Shaping a nanobody interface against a bacterial histidine kinase

A surface that mixes acidic side chains with nonpolar ones poses a problem for a binder, which must cover the nonpolar groups without stranding the charges away from water. The site considered here, spread over helix, strand and loop in a histidine kinase from Eubacteriales, was such a surface.

The target, possibly a single domain of the kinase, had the sequence: MSALENGAARLCPERFDFVAFLETVAGRLLIDTPEADFVLEYQLPEHPVYVNTDKGRMEQVLDNLIVNAKHNTSPGGILKLSLLEKEGLLDFSIFNQGTPIPEESLPKIWSKFYRDRNSKYSGSGLGLAIVAQVLGMQHLAYGAENHPGGVTFYFSIPTVK

The starting binder was a nanobody (VHH) with the sequence: QVQLVESGGGLVQPGGSLRLSCAASGSIFSRSWMGWYRQAPGKQRELVAHITSRGTTVYADSVKGRFTISRDNAKNTVYLQMNSLKPEDTAVYYCNEFPRRPNGVPVLVGGDDGSWGQGTQVTVSS

Folding the sequences together gives this model.
Amino acid sequence: MSALENGAARLCPERFDFVAFLETVAGRLLIDTPEADFVLEYQLPEHPVYVNTDKGRMEQVLDNLIVNAKHNTSPGGILKLSLLEKEGLLDFSIFNQGTPIPEESLPKIWSKFYRDRNSKYSGSGLGLAIVAQVLGMQHLAYGAENHPGGVTFYFSIPTVK
Amino acid sequence: QVQLVESGGGLVQPGGSLRLSCAASGSIFSRSWMGWYRQAPGKQRELVAHITSRGTTVYADSVKGRFTISRDNAKNTVYLQMNSLKPEDTAVYYCNEFPRRPNGVPVLVGGDDGSWGQGTQVTVSS
């Protein structure tokens, strides 16, 4: 049996507290955006929540999602980070208040060749493709959802003891 | 209303150390996220160290390994231990609270909302 039958064999999984990890990412957001004009919201558990995944690749995912959200948040708008636990899963979401993604673009935003030439939505070029690649390598569910006045990007990670 | 008083600044030689304190009065902030900022003449105020209510710390690259943020919730105080100081660290240092209010009221990031204290001057020169 091949140990390489999926992308998991090329990953370096480790057990870590995802809440503390996201707090580190949020702190970096605060440090790295002195000129940004947005309202940060966050809704995180007060207790540790452990996952077993490639921490370095998950940092890459979060960095790309945050850059996308910062770029697309309207001036003075809300940027919200959320973690929700349910039944062996940890659901992450990042919402930015801003122009929704055009409906015809929703399936396309994950492609590395996607560029929105006819819409106000400006993707990060390759950033969402990297997110899709890393999450896909780990067989994690992910997506994007429009709301009136904003967009949510999300993924789910199985929790561990 | 929370009042924030920074102290512990001074004149030091390159390579020296200082410990800054930020005392809060008027309320308990044990669940607040706290940060140390600095502002050099003619520059924007920048966040250099950050600590969450759970004790998670994050540092700007320019100070990582030299500065340590810590908190003592019993004293409502946040500290910044600054070691191996450089002339580039010369600035007025400020602390500020990033409260996580019980009902999730948003906290403005990067804005100047007028809640800053007087700060404490750190000067690093030979």

All structures and binding outcomes described here were computed, not measured. Residues were numbered sequentially along each chain, without an antibody numbering scheme. Each mutant was made from, and compared with, the best design so far, called the working design.

The mutation V58Q, in the binder's CDR2, was predicted to diminish binding greatly. Val58 had rested against the target helix at Thr24, Gly27, Arg28 and Ile31, whereas the mutant could not be placed reliably on the target. A longer, polar side chain probably fitted poorly over the shallow spot left by the glycine, and valine was kept.

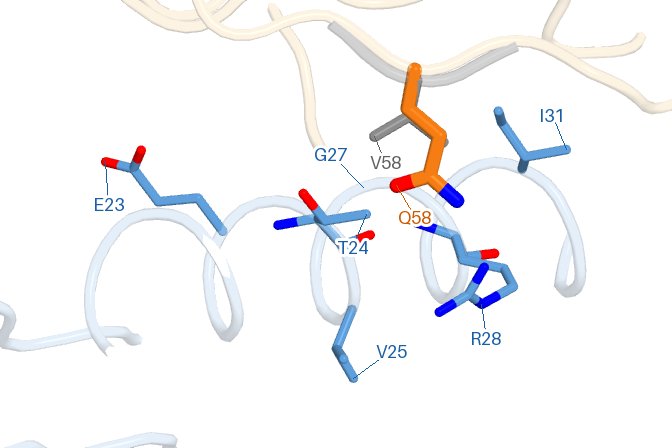
V58Q laid onto the earlier pose, with the old side chain gray, the new one orange and target residues, including Thr24, Gly27, Arg28 and Ile31, blue. Dashes in these pictures mark polar contacts in a single prediction; the description keeps to bonds found in a majority of the models.

The T52V mutant, also altered in CDR2, ranked worse and was set aside. Thr52 had lain against target Glu23, and with valine no dependable binding geometry emerged. Since the two side chains have nearly the same shape, the result suggested that a hydroxyl suited the neighboring carboxylate better than a methyl did.

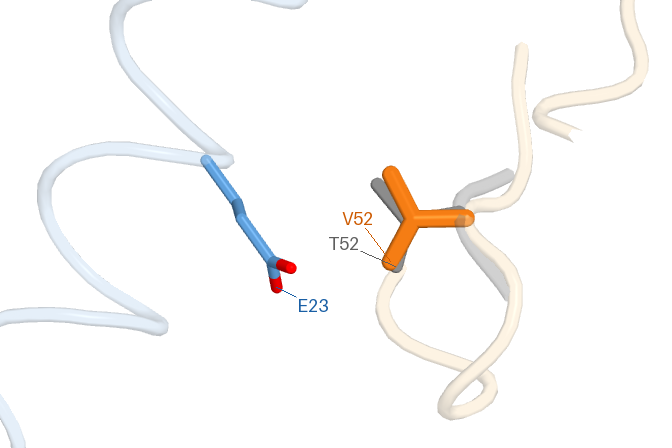
T52V laid onto the earlier pose, beside target Glu23.

With N103D in CDR3, the modelled interaction became stronger. Neither residue made a lasting target contact, so the effect was presumably indirect. Binder Arg101 gained a salt bridge to target Glu41 and binder Leu108 met target Leu30, while binder Arg100 lost its contacts with target Tyr42. This mutant became the working design.

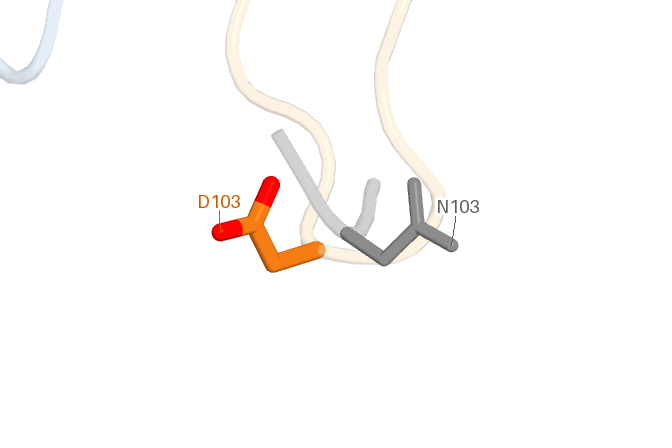
N103D, with no target residue near enough to be drawn.

L108P, in the same loop, left the ranking essentially unchanged and was not adopted. Leu108 had contacted target Leu30 and Leu40 and shared a backbone hydrogen bond with the latter. Proline, which has no backbone NH, only grazed target Phe38 and Val39. Binder Pro106 reached target Val39, but binder His50 and Arg101 lost contacts. These changes did not explain the neutral outcome.

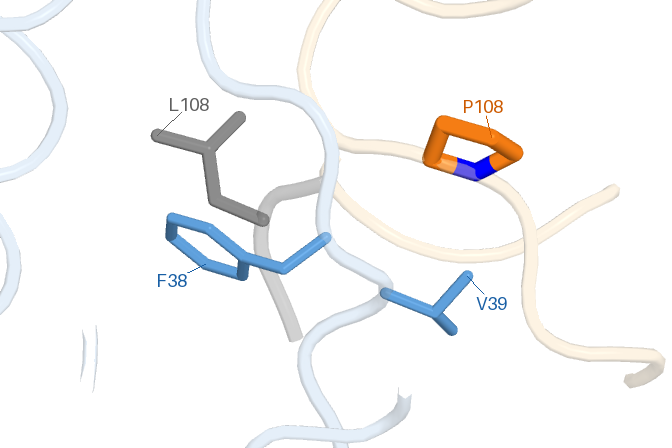
L108P near target Phe38 and Val39, with the old binder laid onto the new pose.

The nearby mutation P106L was predicted to boost binding greatly. Leucine kept the backbone hydrogen bond that proline had made with target Tyr42, and the gains appeared elsewhere. Binder Arg31 formed a salt bridge with target Glu46, and binder Arg54 settled against target His47 and Pro48, although binder Arg101 lost some contact with target Glu41. Removing the rigid ring may have let CDR3 seat the nanobody more favorably. Leu106 was carried forward.

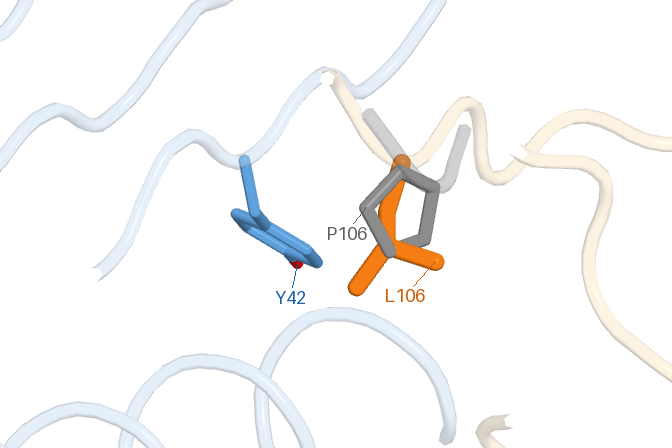
P106L beside target Tyr42.

The CDR2 mutant R54Y was predicted to bind worse than this new working design. Arg54 had formed salt bridges with target Asp17 and Glu23. Tyrosine hydrogen bonded to Asp17 and the backbone of target Ala20, but a neutral ring probably could not replace a positive charge between acids. Contacts with target Thr24 and Leu30 were also lost, and binder Asp61 approached the like-charged target Asp32. Arginine was retained.

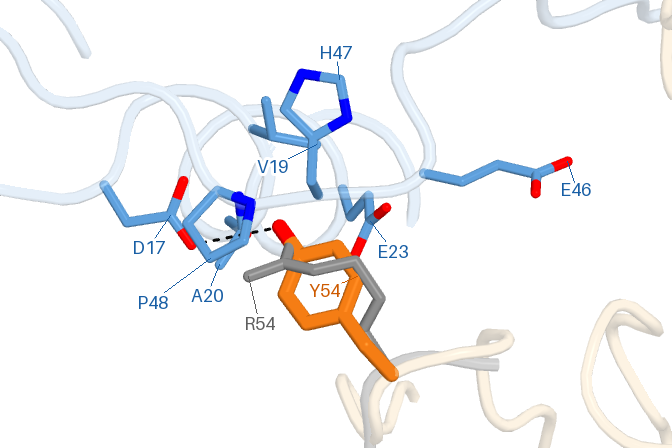
R54Y among target residues including Asp17, Ala20, Glu23 and Glu46.

R31I, in CDR1, weakened the modelled interaction and was discarded. Arg31 had paired with target Glu46, whereas isoleucine found no steady partner. Binder Ser53 and Arg100 engaged Glu46 instead, but binder Arg54 left target His47 and Pro48. The substitute contacts apparently did not make up for the original arrangement around this loop.

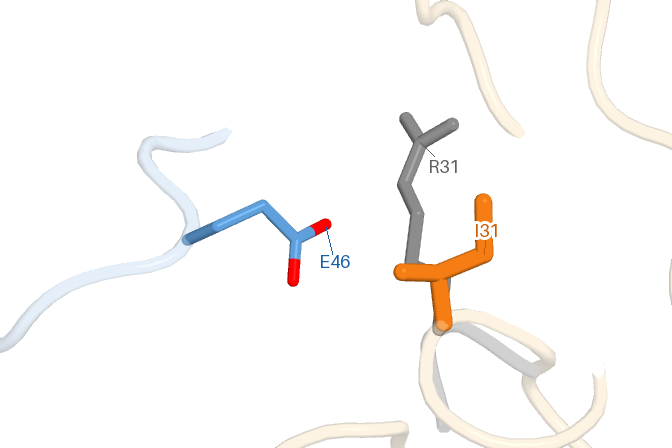
R31I beside target Glu46.

The G104R mutant, altered in CDR3, ranked worse. Gly104 had only brushed target Tyr42, and arginine made no persistent contact. Meanwhile, binder Arg31 lost target Glu46 and binder Arg54 lost target His47 and Pro48, undoing the contacts that had arrived with P106L. Glycine, which was kept, may have permitted a loop shape that supported them.

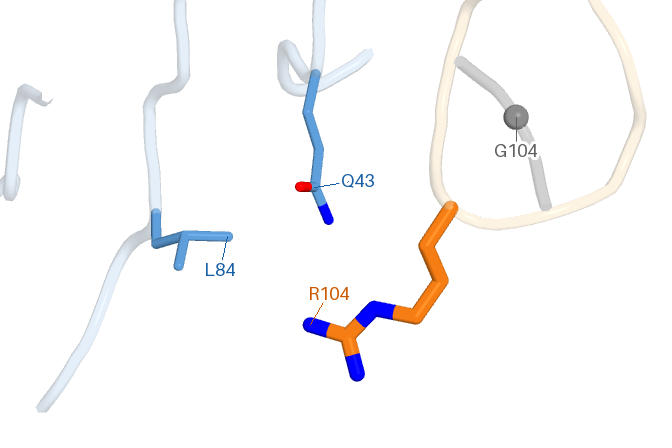
G104R with target Gln43 and Leu84.

Y59H, in CDR2, made no appreciable difference to predicted binding. The backbone of Tyr59 had hydrogen bonded to target Arg28, while histidine only skimmed target Ile31. The position seemed to depend little on which ring it carried, and the working design kept tyrosine.

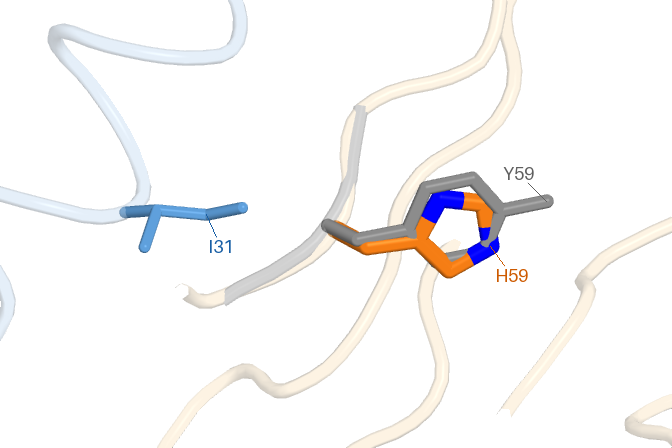
Y59H beside target Ile31.

A mutant combining R54Y with R101G was predicted to bind far worse and was dropped. Tyr54 lay against target Ala20, His47 and Pro48 without arginine's salt bridges to target Asp17 and Glu23. Gly101 gave up the bridge to target Glu41, though it also removed a positive charge near target Lys80. Because R54Y alone had cost less, Arg101 probably contributed too, through its charge or by restraining CDR3 more than glycine could.

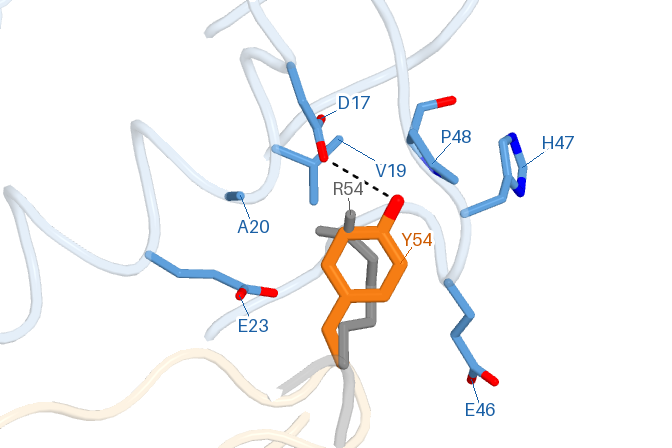
R54Y in the double mutant, with target residues including Asp17, Ala20, Glu23, His47 and Pro48.

Together, T56V in CDR2 and V107S in CDR3 strengthened the modelled interaction. Val56 lost threonine's hydrogen bond to target Glu23 but stayed against Glu23 and Thr24 and extended to Ala20 on that helix. Ser107, like the valine before it, only lightly touched target Val39, Leu40 and Glu41. Binder Trp33 also met target Ala26, and binder Arg100 formed a salt bridge with target Glu46. Better nonpolar coverage of the helix was a plausible cause, but neither mutation was tested alone. Both entered the working design.

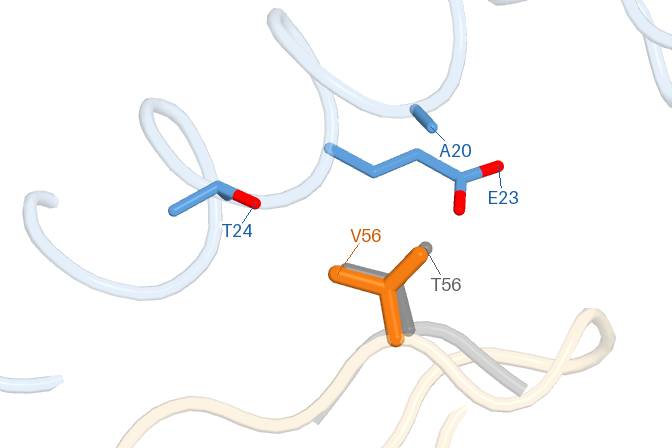
T56V with target Ala20, Glu23 and Thr24.

The L108E mutant ranked about level with that design and was not taken further. Leucine's contact with target Leu30 gave way to packing against target Leu40 and hydrogen bonds with its backbone. Binder Gln44 reached target Glu35, and binder Phe98 and Leu106 met target Tyr42. The added contacts brought no net gain, and, as with proline, position 108 appeared tolerant.

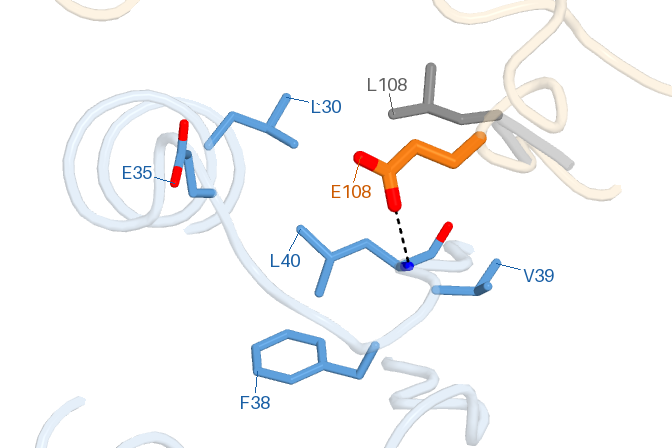
L108E with target Leu30, Glu35, Phe38, Val39 and Leu40.

Predicted binding was about the same after V109L. Both side chains rested on target Val39, so the extra carbon apparently found nothing more to cover. Valine remained in this CDR3 position.

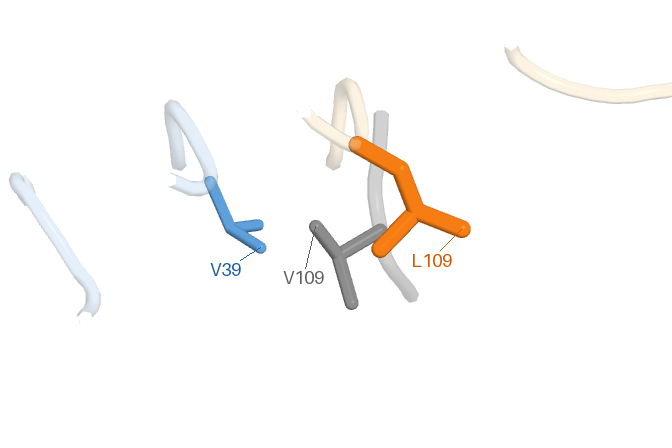
V109L beside target Val39, with the old binder laid onto the new pose.

T52N made the modelled interaction much weaker. In the working design, Thr52 by now both hydrogen bonded to target Glu23 and lay closely against it, whereas asparagine kept only the hydrogen bond. Binder Trp33, Leu47 and Arg54 lost contact with target Ala26, Leu30 and Glu46, respectively. Taken with T52V, this suggested that the position needed polarity and a compact shape together. Threonine offered both and stayed.

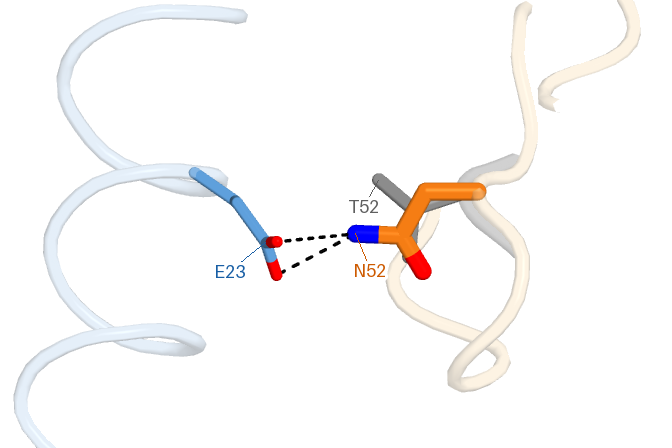
T52N beside target Glu23.

The V58I mutant was predicted to bind worse and was set aside. Isoleucine preserved valine's contacts with target Thr24, Gly27 and Ile31 but lost Arg28, and binder Arg54 parted from target Glu46. Even one added carbon may have disturbed the close approach to the helix.

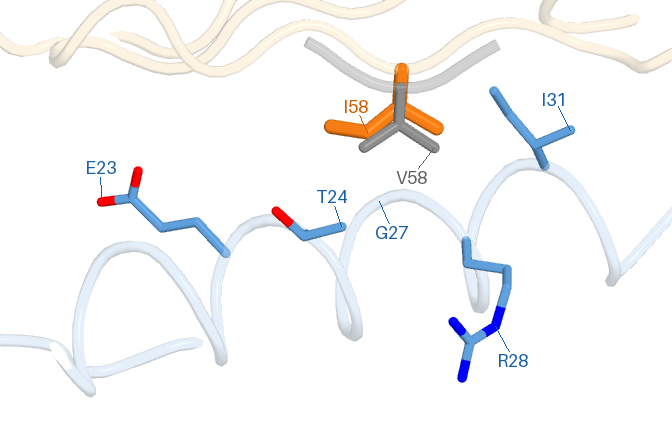
V58I with target Glu23, Thr24, Gly27, Arg28 and Ile31.

V58M ranked far worse, leaving the working design unchanged. Methionine touched the same target residues as valine, so its own contacts did not explain the decline. Elsewhere, binder Arg54 lost packing against target Glu46 and His47, as did binder Arg100 against Glu46. Considered alongside glutamine and isoleucine, the result suggested that larger side chains here unsettled the wider interface, whether or not they were polar.

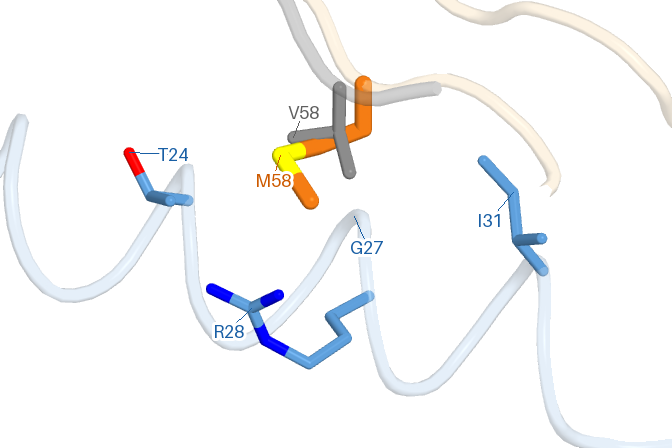
V58M with target Thr24, Gly27, Arg28 and Ile31.

The best design overall carried N103D, P106L, T56V and V107S. It ranked far better than the starting nanobody, and its interface was predicted with confidence.

Its sequence was: QVQLVESGGGLVQPGGSLRLSCAASGSIFSRSWMGWYRQAPGKQRELVAHITSRGVTVYADSVKGRFTISRDNAKNTVYLQMNSLKPEDTAVYYCNEFPRRPDGVLSLVGGDDGSWGQGTQVTVSS

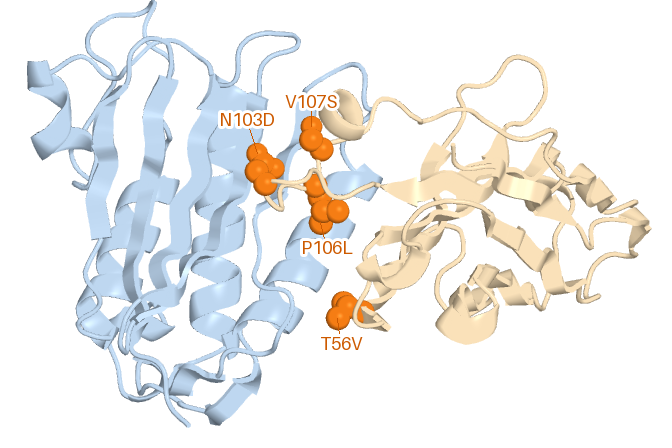
The whole final complex, with the target pale blue, the binder pale orange and side chains that differ from the start as orange spheres.

The predictions favored a binder that fitted the target helix closely. Binder position 58 did best with valine over target Gly27, and position 52 with threonine beside target Glu23. Binder Trp33, Leu47, His50, Val56 and Phe98 completed this face, although none was tested individually. Around it, the target's acids favored positive partners: binder Arg54 for Asp17 and Glu23, binder Arg31 for Glu46, and probably binder Arg101 for Glu41.

In CDR3, the predictions favored Asp103, Gly104 and Leu106, seemingly for their effect on a loop whose backbone bonded to target Tyr42. Binder positions 59, 108 and 109 tolerated the substitutions tried without benefiting from them. The changes to avoid, by these predictions, were enlarging Val58 or Gly104, giving up either the polarity or the shape of Thr52, and removing the arginines that paired with the target's acids.